# Substitutions in a minibinder for the PTS system lactose/cellobiose-specific IIA component

The target is the PTS system lactose/cellobiose-specific IIA component.

Target sequence: MNDEQLQVVMGLIMNAGNAKSEAVAALAAAKENNFSEAEERMKAANEALVEAHNTQTGLLTAEASGNNSEVTLLMVHSQDHLMNAISYIGLTQELIDMCKRLTALEN

Starting binder sequence: SLADEVWDLFRAVYPDNADEVAELRNALEGTPKGDKEGRAVVFVAIADFFTEPPPKEGRQKVFDLAVELSKQ

In silico complex, binder last:
């Protein structure tokens, strides 16, 4: 794997991690009834996912164009981070919605 | 040096994981610079470490420094 490919793999892992970190912060805010902050954090989480997806799409476009690059286990591993972040953010949105319901009942 | 500064930041961002940070540094320093595949494995492990658990602050700075270190 060359230096450019390594940087793409590292960037995908880090963008997925940034997305998860924003979702963690969003849930923490929702637990404190700071739903405006929770919404802003989830927006940032989804923006980081878009950046990770764009990195992945660039790799798929190169392969489809007949520029065969070596597929490594490290490249496959980076996809695990992306899928994990997608699932985490989806579940976190559901948990935030539950926090809103609980807060509405506490009167 | 850049390497020392990078590893000092990694320790500061992850104060409760000093053993894991030291293991990552030892793995990198034990990998010859000409072994591009071996270095790639270590730098992916570094990136993995900094996504789980999330750092308290400075994730982008940690990532940027790890990328700079990978170019050496």
């Amino acid at each position: 794997m060359n230096d450019e490919q390594l940087q793409v793999v590292m960037g995908l892992i880090m963008n997925a991690g940034n997305a998860k970190s924003e979702a963690v912060a969003a849930l923490a805010a929702a637990k404190e009834n700071n739903f405006s902050e929770a919404e802003e954090r989830m927006k940032a989480a989804n923006e980081a996912l878009v950046e990770a997806h764009n990195t992945q799409t660039g790799l798929l476009t190169a392969e489809a164009s007949g520029n065969n690059s070596e597929v490594t286990l490290l490249m496959v591993h980076s996809q695990d981070h992306l899928m994990n972040a997608i699932s985490y953010i989806g579940l976190t949105q559901e948990l935030i919605d539950m926090c809103k319901r609980l807060t509405a009942l506490e009167n | 040096s850049l390497a020392d500064e990078v590893w000092d930041l990694f320790r500061a961002v992850y104060p409760d994981n000093a053993d894991e940070v030291a293991e990552l540094r030892n793995a990198l320093e034990g990998t010859p610079k000409g072994d591009k595949e071996g270095r790639a494995v270590v730098f992916v492990a570094i990136a993995d470490f900094f996504t789980e658990p999330p750092p308290k602050e400075g994730r982008q700075k940690v990532f940027d420094l790890a990328v700079e270190l990978s170019k050496q």

All structures and outcomes here come from computation rather than experiment.

## Helices 3 and 4

Problem: How does D48M compare in predicted affinity with the template, the best design so far, here the starting binder?

Solution: It is predicted to fall far short. Asp48, on binder helix 3, hydrogen-bonds to the target's His77 and His81. Methionine cannot replace those bonds, which may explain why the candidate has no reliable placement.

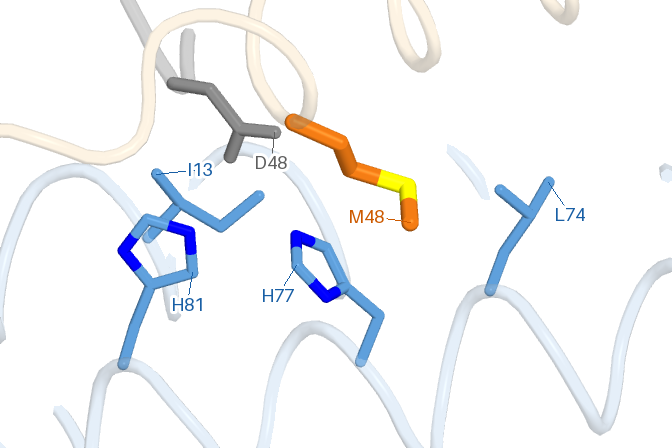
D48M near target His77 and His81, with the old side chain gray, the new one orange and target residues blue. These views use one predicted model apiece and draw its polar contacts as dashes; the discussion ignores those that don't recur across predictions.

Problem: Is A40Q/T51A a favorable change for binding?

Solution: It is about neutral in the prediction, and the template stays. On helix 3, Gln40 keeps alanine's contact with target Leu6, and also touches target Met1 and hydrogen-bonds to its backbone. Ala51 keeps target Ile13 but loses threonine's contacts with Gly17 and His81. The substitutions may offset each other, or both may matter little.

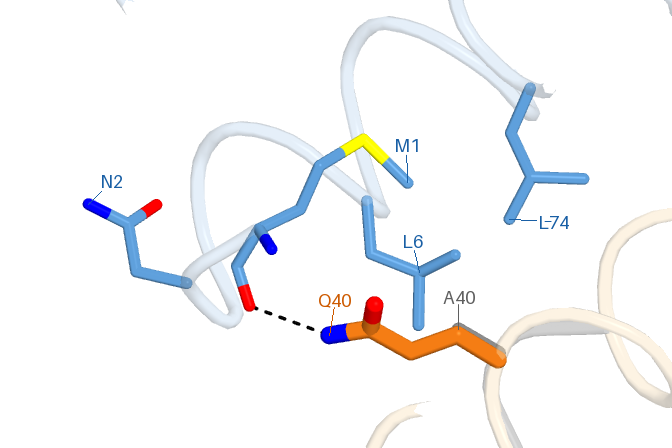
A40Q beside target Met1 and Leu6.

Problem: Would you expect V67W to loosen the binder's hold?

Solution: Yes, the modelled hold loosens. Val67, on binder helix 4, rests against target Gln7. Tryptophan may be too bulky there, though its own contacts are uncertain.

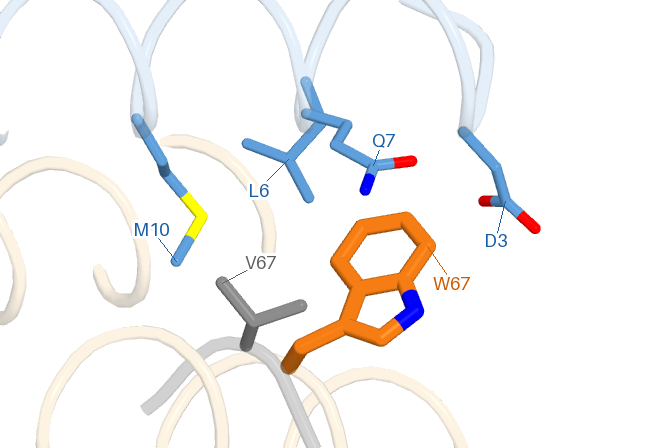
V67W with target Asp3, Leu6, Gln7 and Met10.

Problem: Consider D48L/Q60Y. Does it raise, lower or preserve binding?

Solution: It lowers predicted binding sharply, leaving no dependable model of the complex. Gln60, on binder helix 4, only grazes target Asn18, while Asp48 supplies the histidine bonds that leucine cannot make. Their loss is a plausible cause, but tyrosine may also contribute.

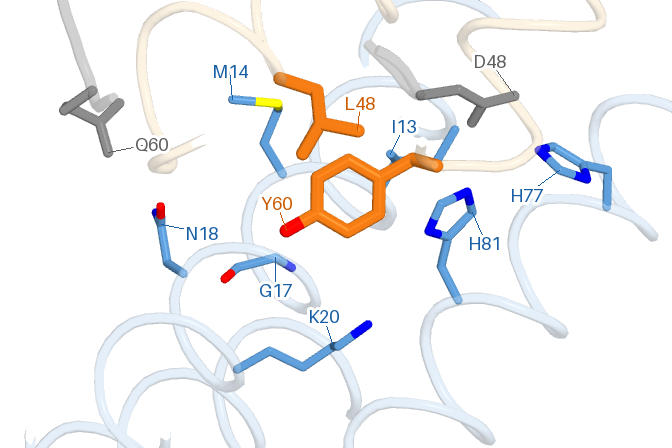
D48L/Q60Y laid onto the template's pose, with target Asn18, His77 and His81.

Problem: Does V44I/F63W render the binder less effective?

Solution: Yes, it is expected to bind far less effectively. In the template, Val44 on helix 3 meets target Leu74, and Phe63 on helix 4 lies against target Met10 and Met14. Both substitutions add bulk, suggesting crowding, but the candidate's placement is unclear and neither is tested alone.

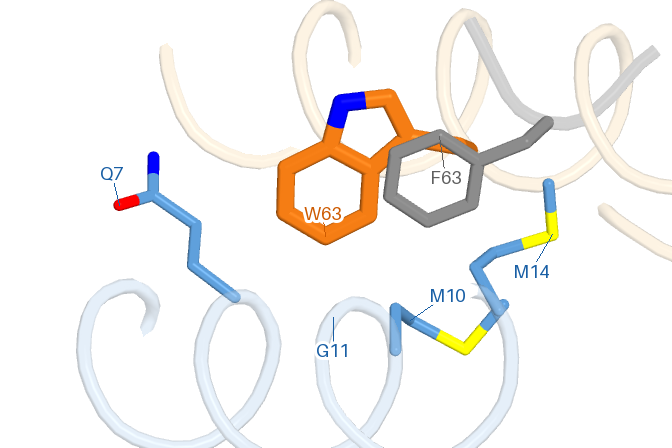
F63W with target Gln7, Met10, Gly11 and Met14.

Problem: Were the binder to carry A47W/R59L, how would it fare against the template?

Solution: Likely far worse. Binder Ala47 sits against target Ile13, while binder Arg59 lies along target Met14 and hydrogen-bonds to Asn18 and Ser21. No trustworthy complex emerges. Tryptophan could overfill alanine's space, and leucine cannot form arginine's bonds, so either could be responsible.

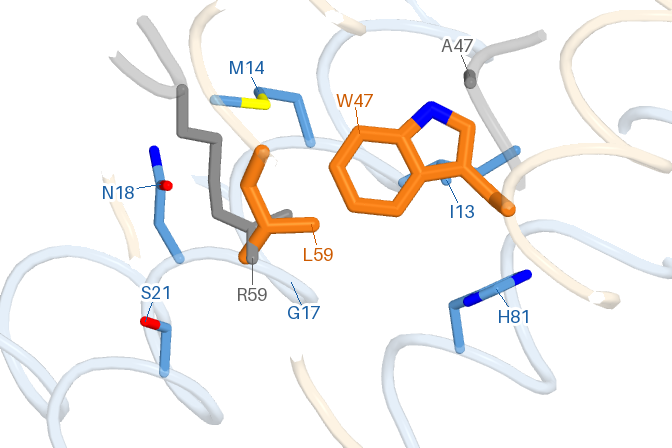
A47W/R59L with target Ile13, Met14, Asn18 and Ser21.

## The flanks of the interface

Problem: How does the Q60E candidate compare with the template in affinity?

Solution: Its predicted affinity falls short. Glutamate puts a negative charge where binder Gln60 merely brushes target Asn18, and the binding geometry becomes uncertain. So faint a contact does not explain the loss.

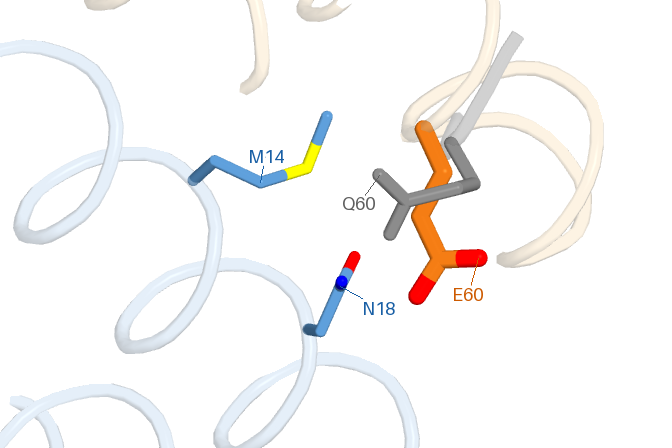
Q60E near target Met14 and Asn18.

Problem: Could you say whether A40F favors binding?

Solution: It is computed to be strongly unfavorable. Binder Ala40 nestles against target Leu6, whereas the candidate cannot be placed with confidence. Since glutamine is tolerated here alongside T51A, the trouble may be the broad, rigid ring more than side-chain length.

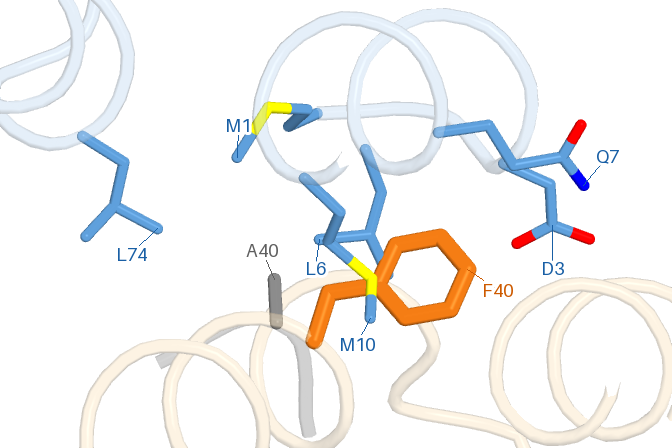
A40F laid onto the template's pose, with target Met1, Leu6 and Leu74.

Problem: Would you expect F50L to loosen the hold on the target?

Solution: No, the predicted hold tightens greatly, and this candidate becomes the template. Phe50, on binder helix 3, presses against target Met14, which Leu50 hardly reaches. Meanwhile, binder Val67 gains contact with target Met10. A smaller hydrophobic side chain may let the helices settle more comfortably, so giving up one contact can benefit the whole interface.

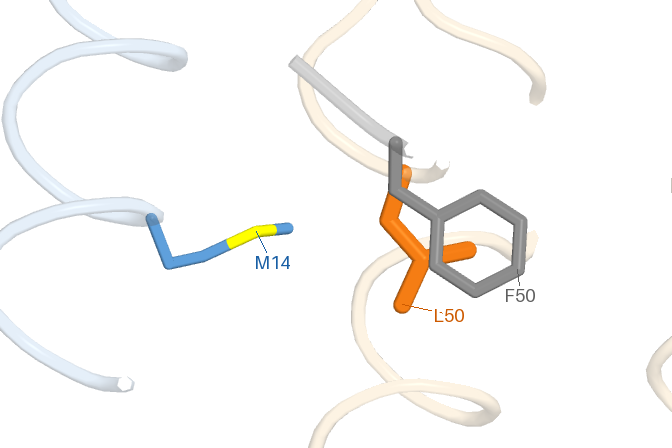
F50L beside target Met14.

Problem: Consider Q60M on the template carrying Leu50. Does it raise, lower or preserve binding?

Solution: It lowers computed binding greatly. Binder Gln60 only skims target Met14 and Asn18, and methionine's contacts cannot be assigned reliably. Again, the contacts leave this position's sensitivity unexplained.

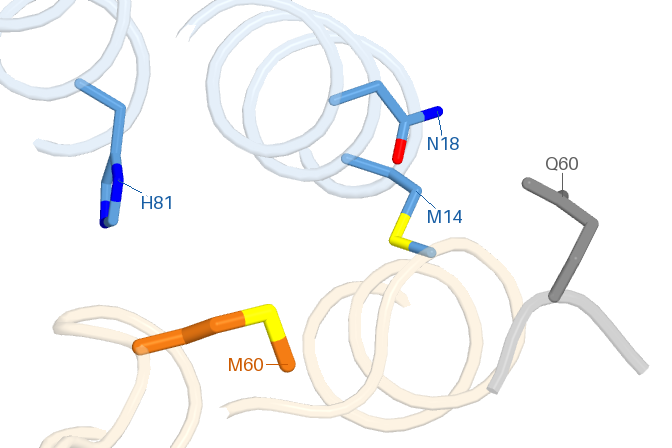
Q60M laid onto the template's pose, with target Met14, Asn18 and His81.

## The hydrophobic center and the histidine pair

Problem: Does V44M make the binder less effective?

Solution: Yes, far less effective by prediction. Binder Val44 touches target Leu74, and Met44 keeps that contact while also reaching target Leu6, Val9 and Ile13. The wider contact does not account for the decline. Perhaps a longer side chain disturbs the seating of helix 3.

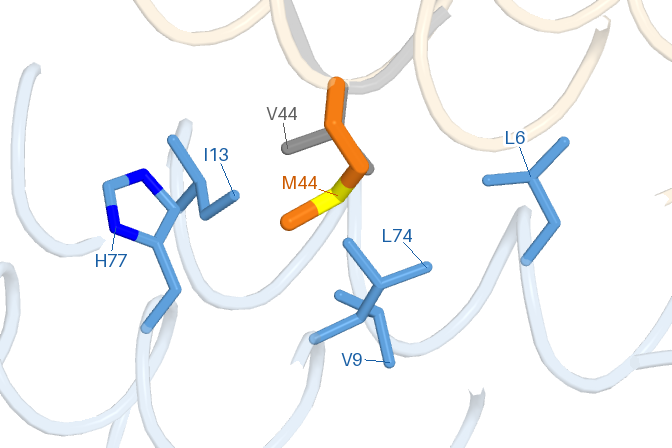
V44M among target Leu6, Val9, Ile13 and Leu74.

Problem: Were the binder to carry F43Y/F63A, how would it fare?

Solution: Likely far worse than the template, with no well-defined complex. Binder Phe43 covers target Leu6 and Met10, and binder Phe63 covers target Met10 and Met14. Tyrosine brings a polar hydroxyl to this greasy patch, while alanine removes a whole ring. Either change could hurt.

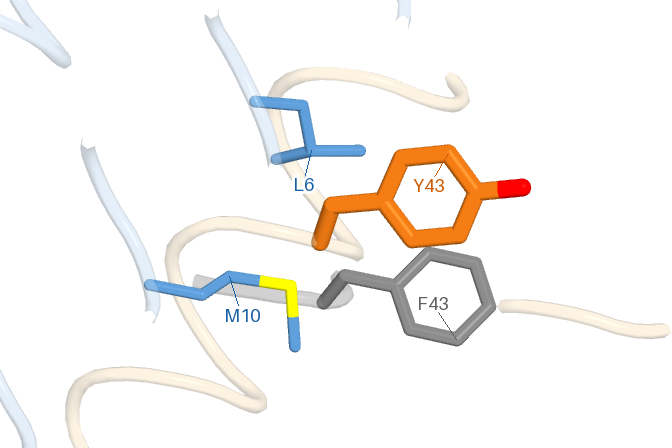
F43Y laid onto the template's pose, with target Leu6 and Met10.

Problem: How does D48T compare with the template in affinity?

Solution: It is predicted to fall far below it. Binder Thr48 retains a hydrogen bond to target His77 but loses aspartate's packing there and its bond to target His81. Binder Ala47 gains contact with target Met10, without rescuing the candidate. Together with the methionine and leucine results, this suggests that the histidine pair prefers a carboxylate able to engage both rings.

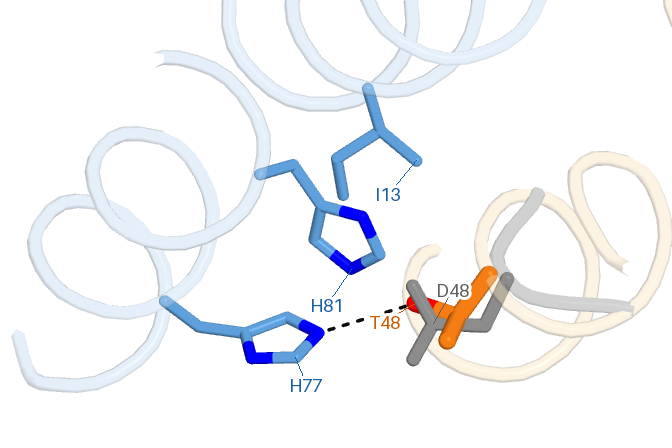
D48T with target Ile13, His77 and His81.

## Along the target's N-terminal helix

Problem: Is E37L/A40I favorable for binding?

Solution: No, it is predicted to be highly unfavorable. Glu37, on binder helix 3, touches target Met1 and hydrogen-bonds to its backbone, while binder Ala40 meets target Leu6. Leucine's side chain cannot make that bond, and branched isoleucine may fit poorly. The candidate's arrangement is unresolved, and the effects cannot be separated.

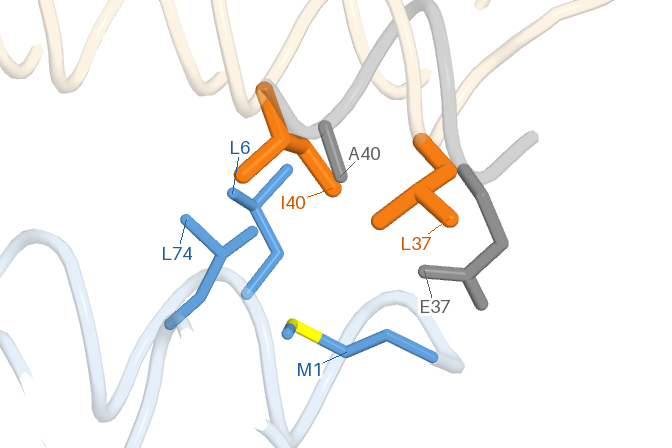
E37L/A40I with target Met1, Leu6 and Leu74.

Problem: Would you expect V44R/A66W to loosen the binder's grip?

Solution: Yes, the modelled grip is far looser, and no convincing placement remains. Arginine puts a charge where binder Val44 meets target Leu74, and tryptophan adds bulk where binder Ala66 scarcely reaches target Met10. As with V44M, a long side chain may be unwelcome at 44, though Trp66 could share the blame.

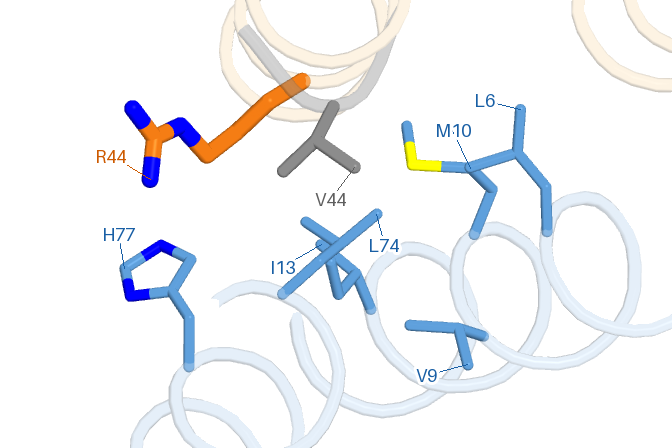
V44R with target Leu6, Val9, Ile13 and Leu74.

Problem: Consider T51A/K71S. Does it raise, lower or preserve binding?

Solution: It raises predicted binding, and both substitutions join the template. Ala51 keeps target Ile13 but gives up threonine's contacts with Met14 and Gly17. On binder helix 4, Lys71 leans on target Gln7, whereas Ser71 only grazes target Asp3 and Gln7. Elsewhere, binder Ala47 gains target Met10, binder Pro53 gains target Ser21, and binder Arg59 loses its hydrogen bond to that serine.

Smaller side chains may allow a better seating. Neither substitution earns the credit alone, since T51A's only other appearance, a neutral one, involves a different partner and template.

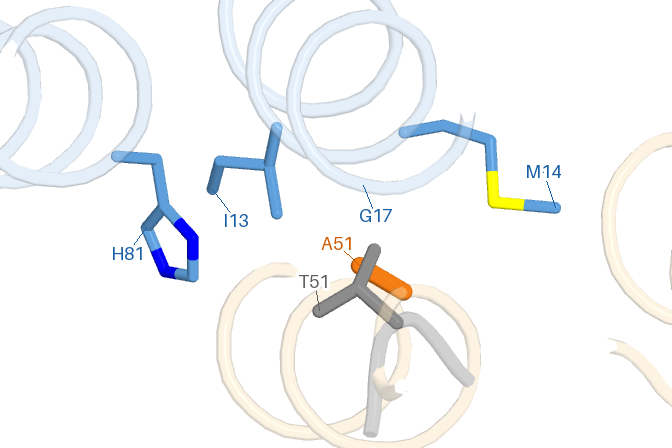
T51A with target Ile13, Met14, Gly17 and His81.

## The whole interface

The best design overall carries F50L/T51A/K71S and is predicted to bind far better than the starting binder.

Its sequence: SLADEVWDLFRAVYPDNADEVAELRNALEGTPKGDKEGRAVVFVAIADFLAEPPPKEGRQKVFDLAVELSSQ

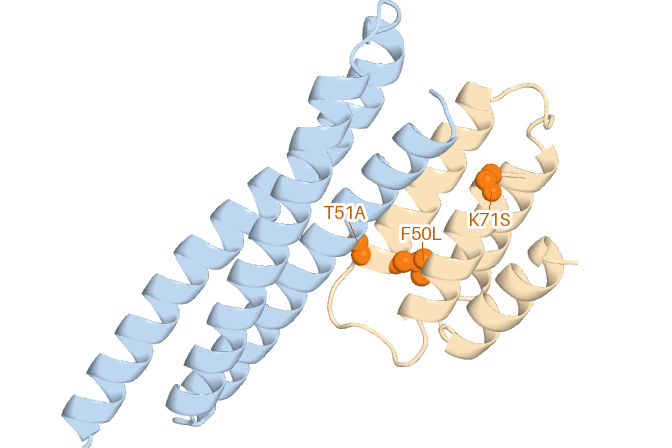
The final complex, with the target pale blue, the binder pale orange and the F50L/T51A/K71S side chains as orange spheres.

The predictions favor a closely fitted hydrophobic face on binder helices 3 and 4. Phenylalanines at 43 and 63 cover target Leu6, Met10 and Met14. Around them sit compact side chains: Ala40 against target Leu6, Val44 against target Leu74, Ala47 and Ala51 against target Ile13, and Val67 against target Gln7 and Met10. The binder's loop residues Pro53 and Pro55 extend this face to target Ser21.

The clearest polar preference is for aspartate at binder position 48, bonded to target His77 and His81. The favored design also keeps Arg59, bonded to target Asn18, and Gln60, whose replacements fare poorly despite its slight contact.

The predictions disfavor replacing Asp48, lengthening Val44 or putting large rings at binder positions 40 and 67. They favor selective trimming instead: leucine in place of phenylalanine at 50 above all, then alanine at 51 together with serine at 71.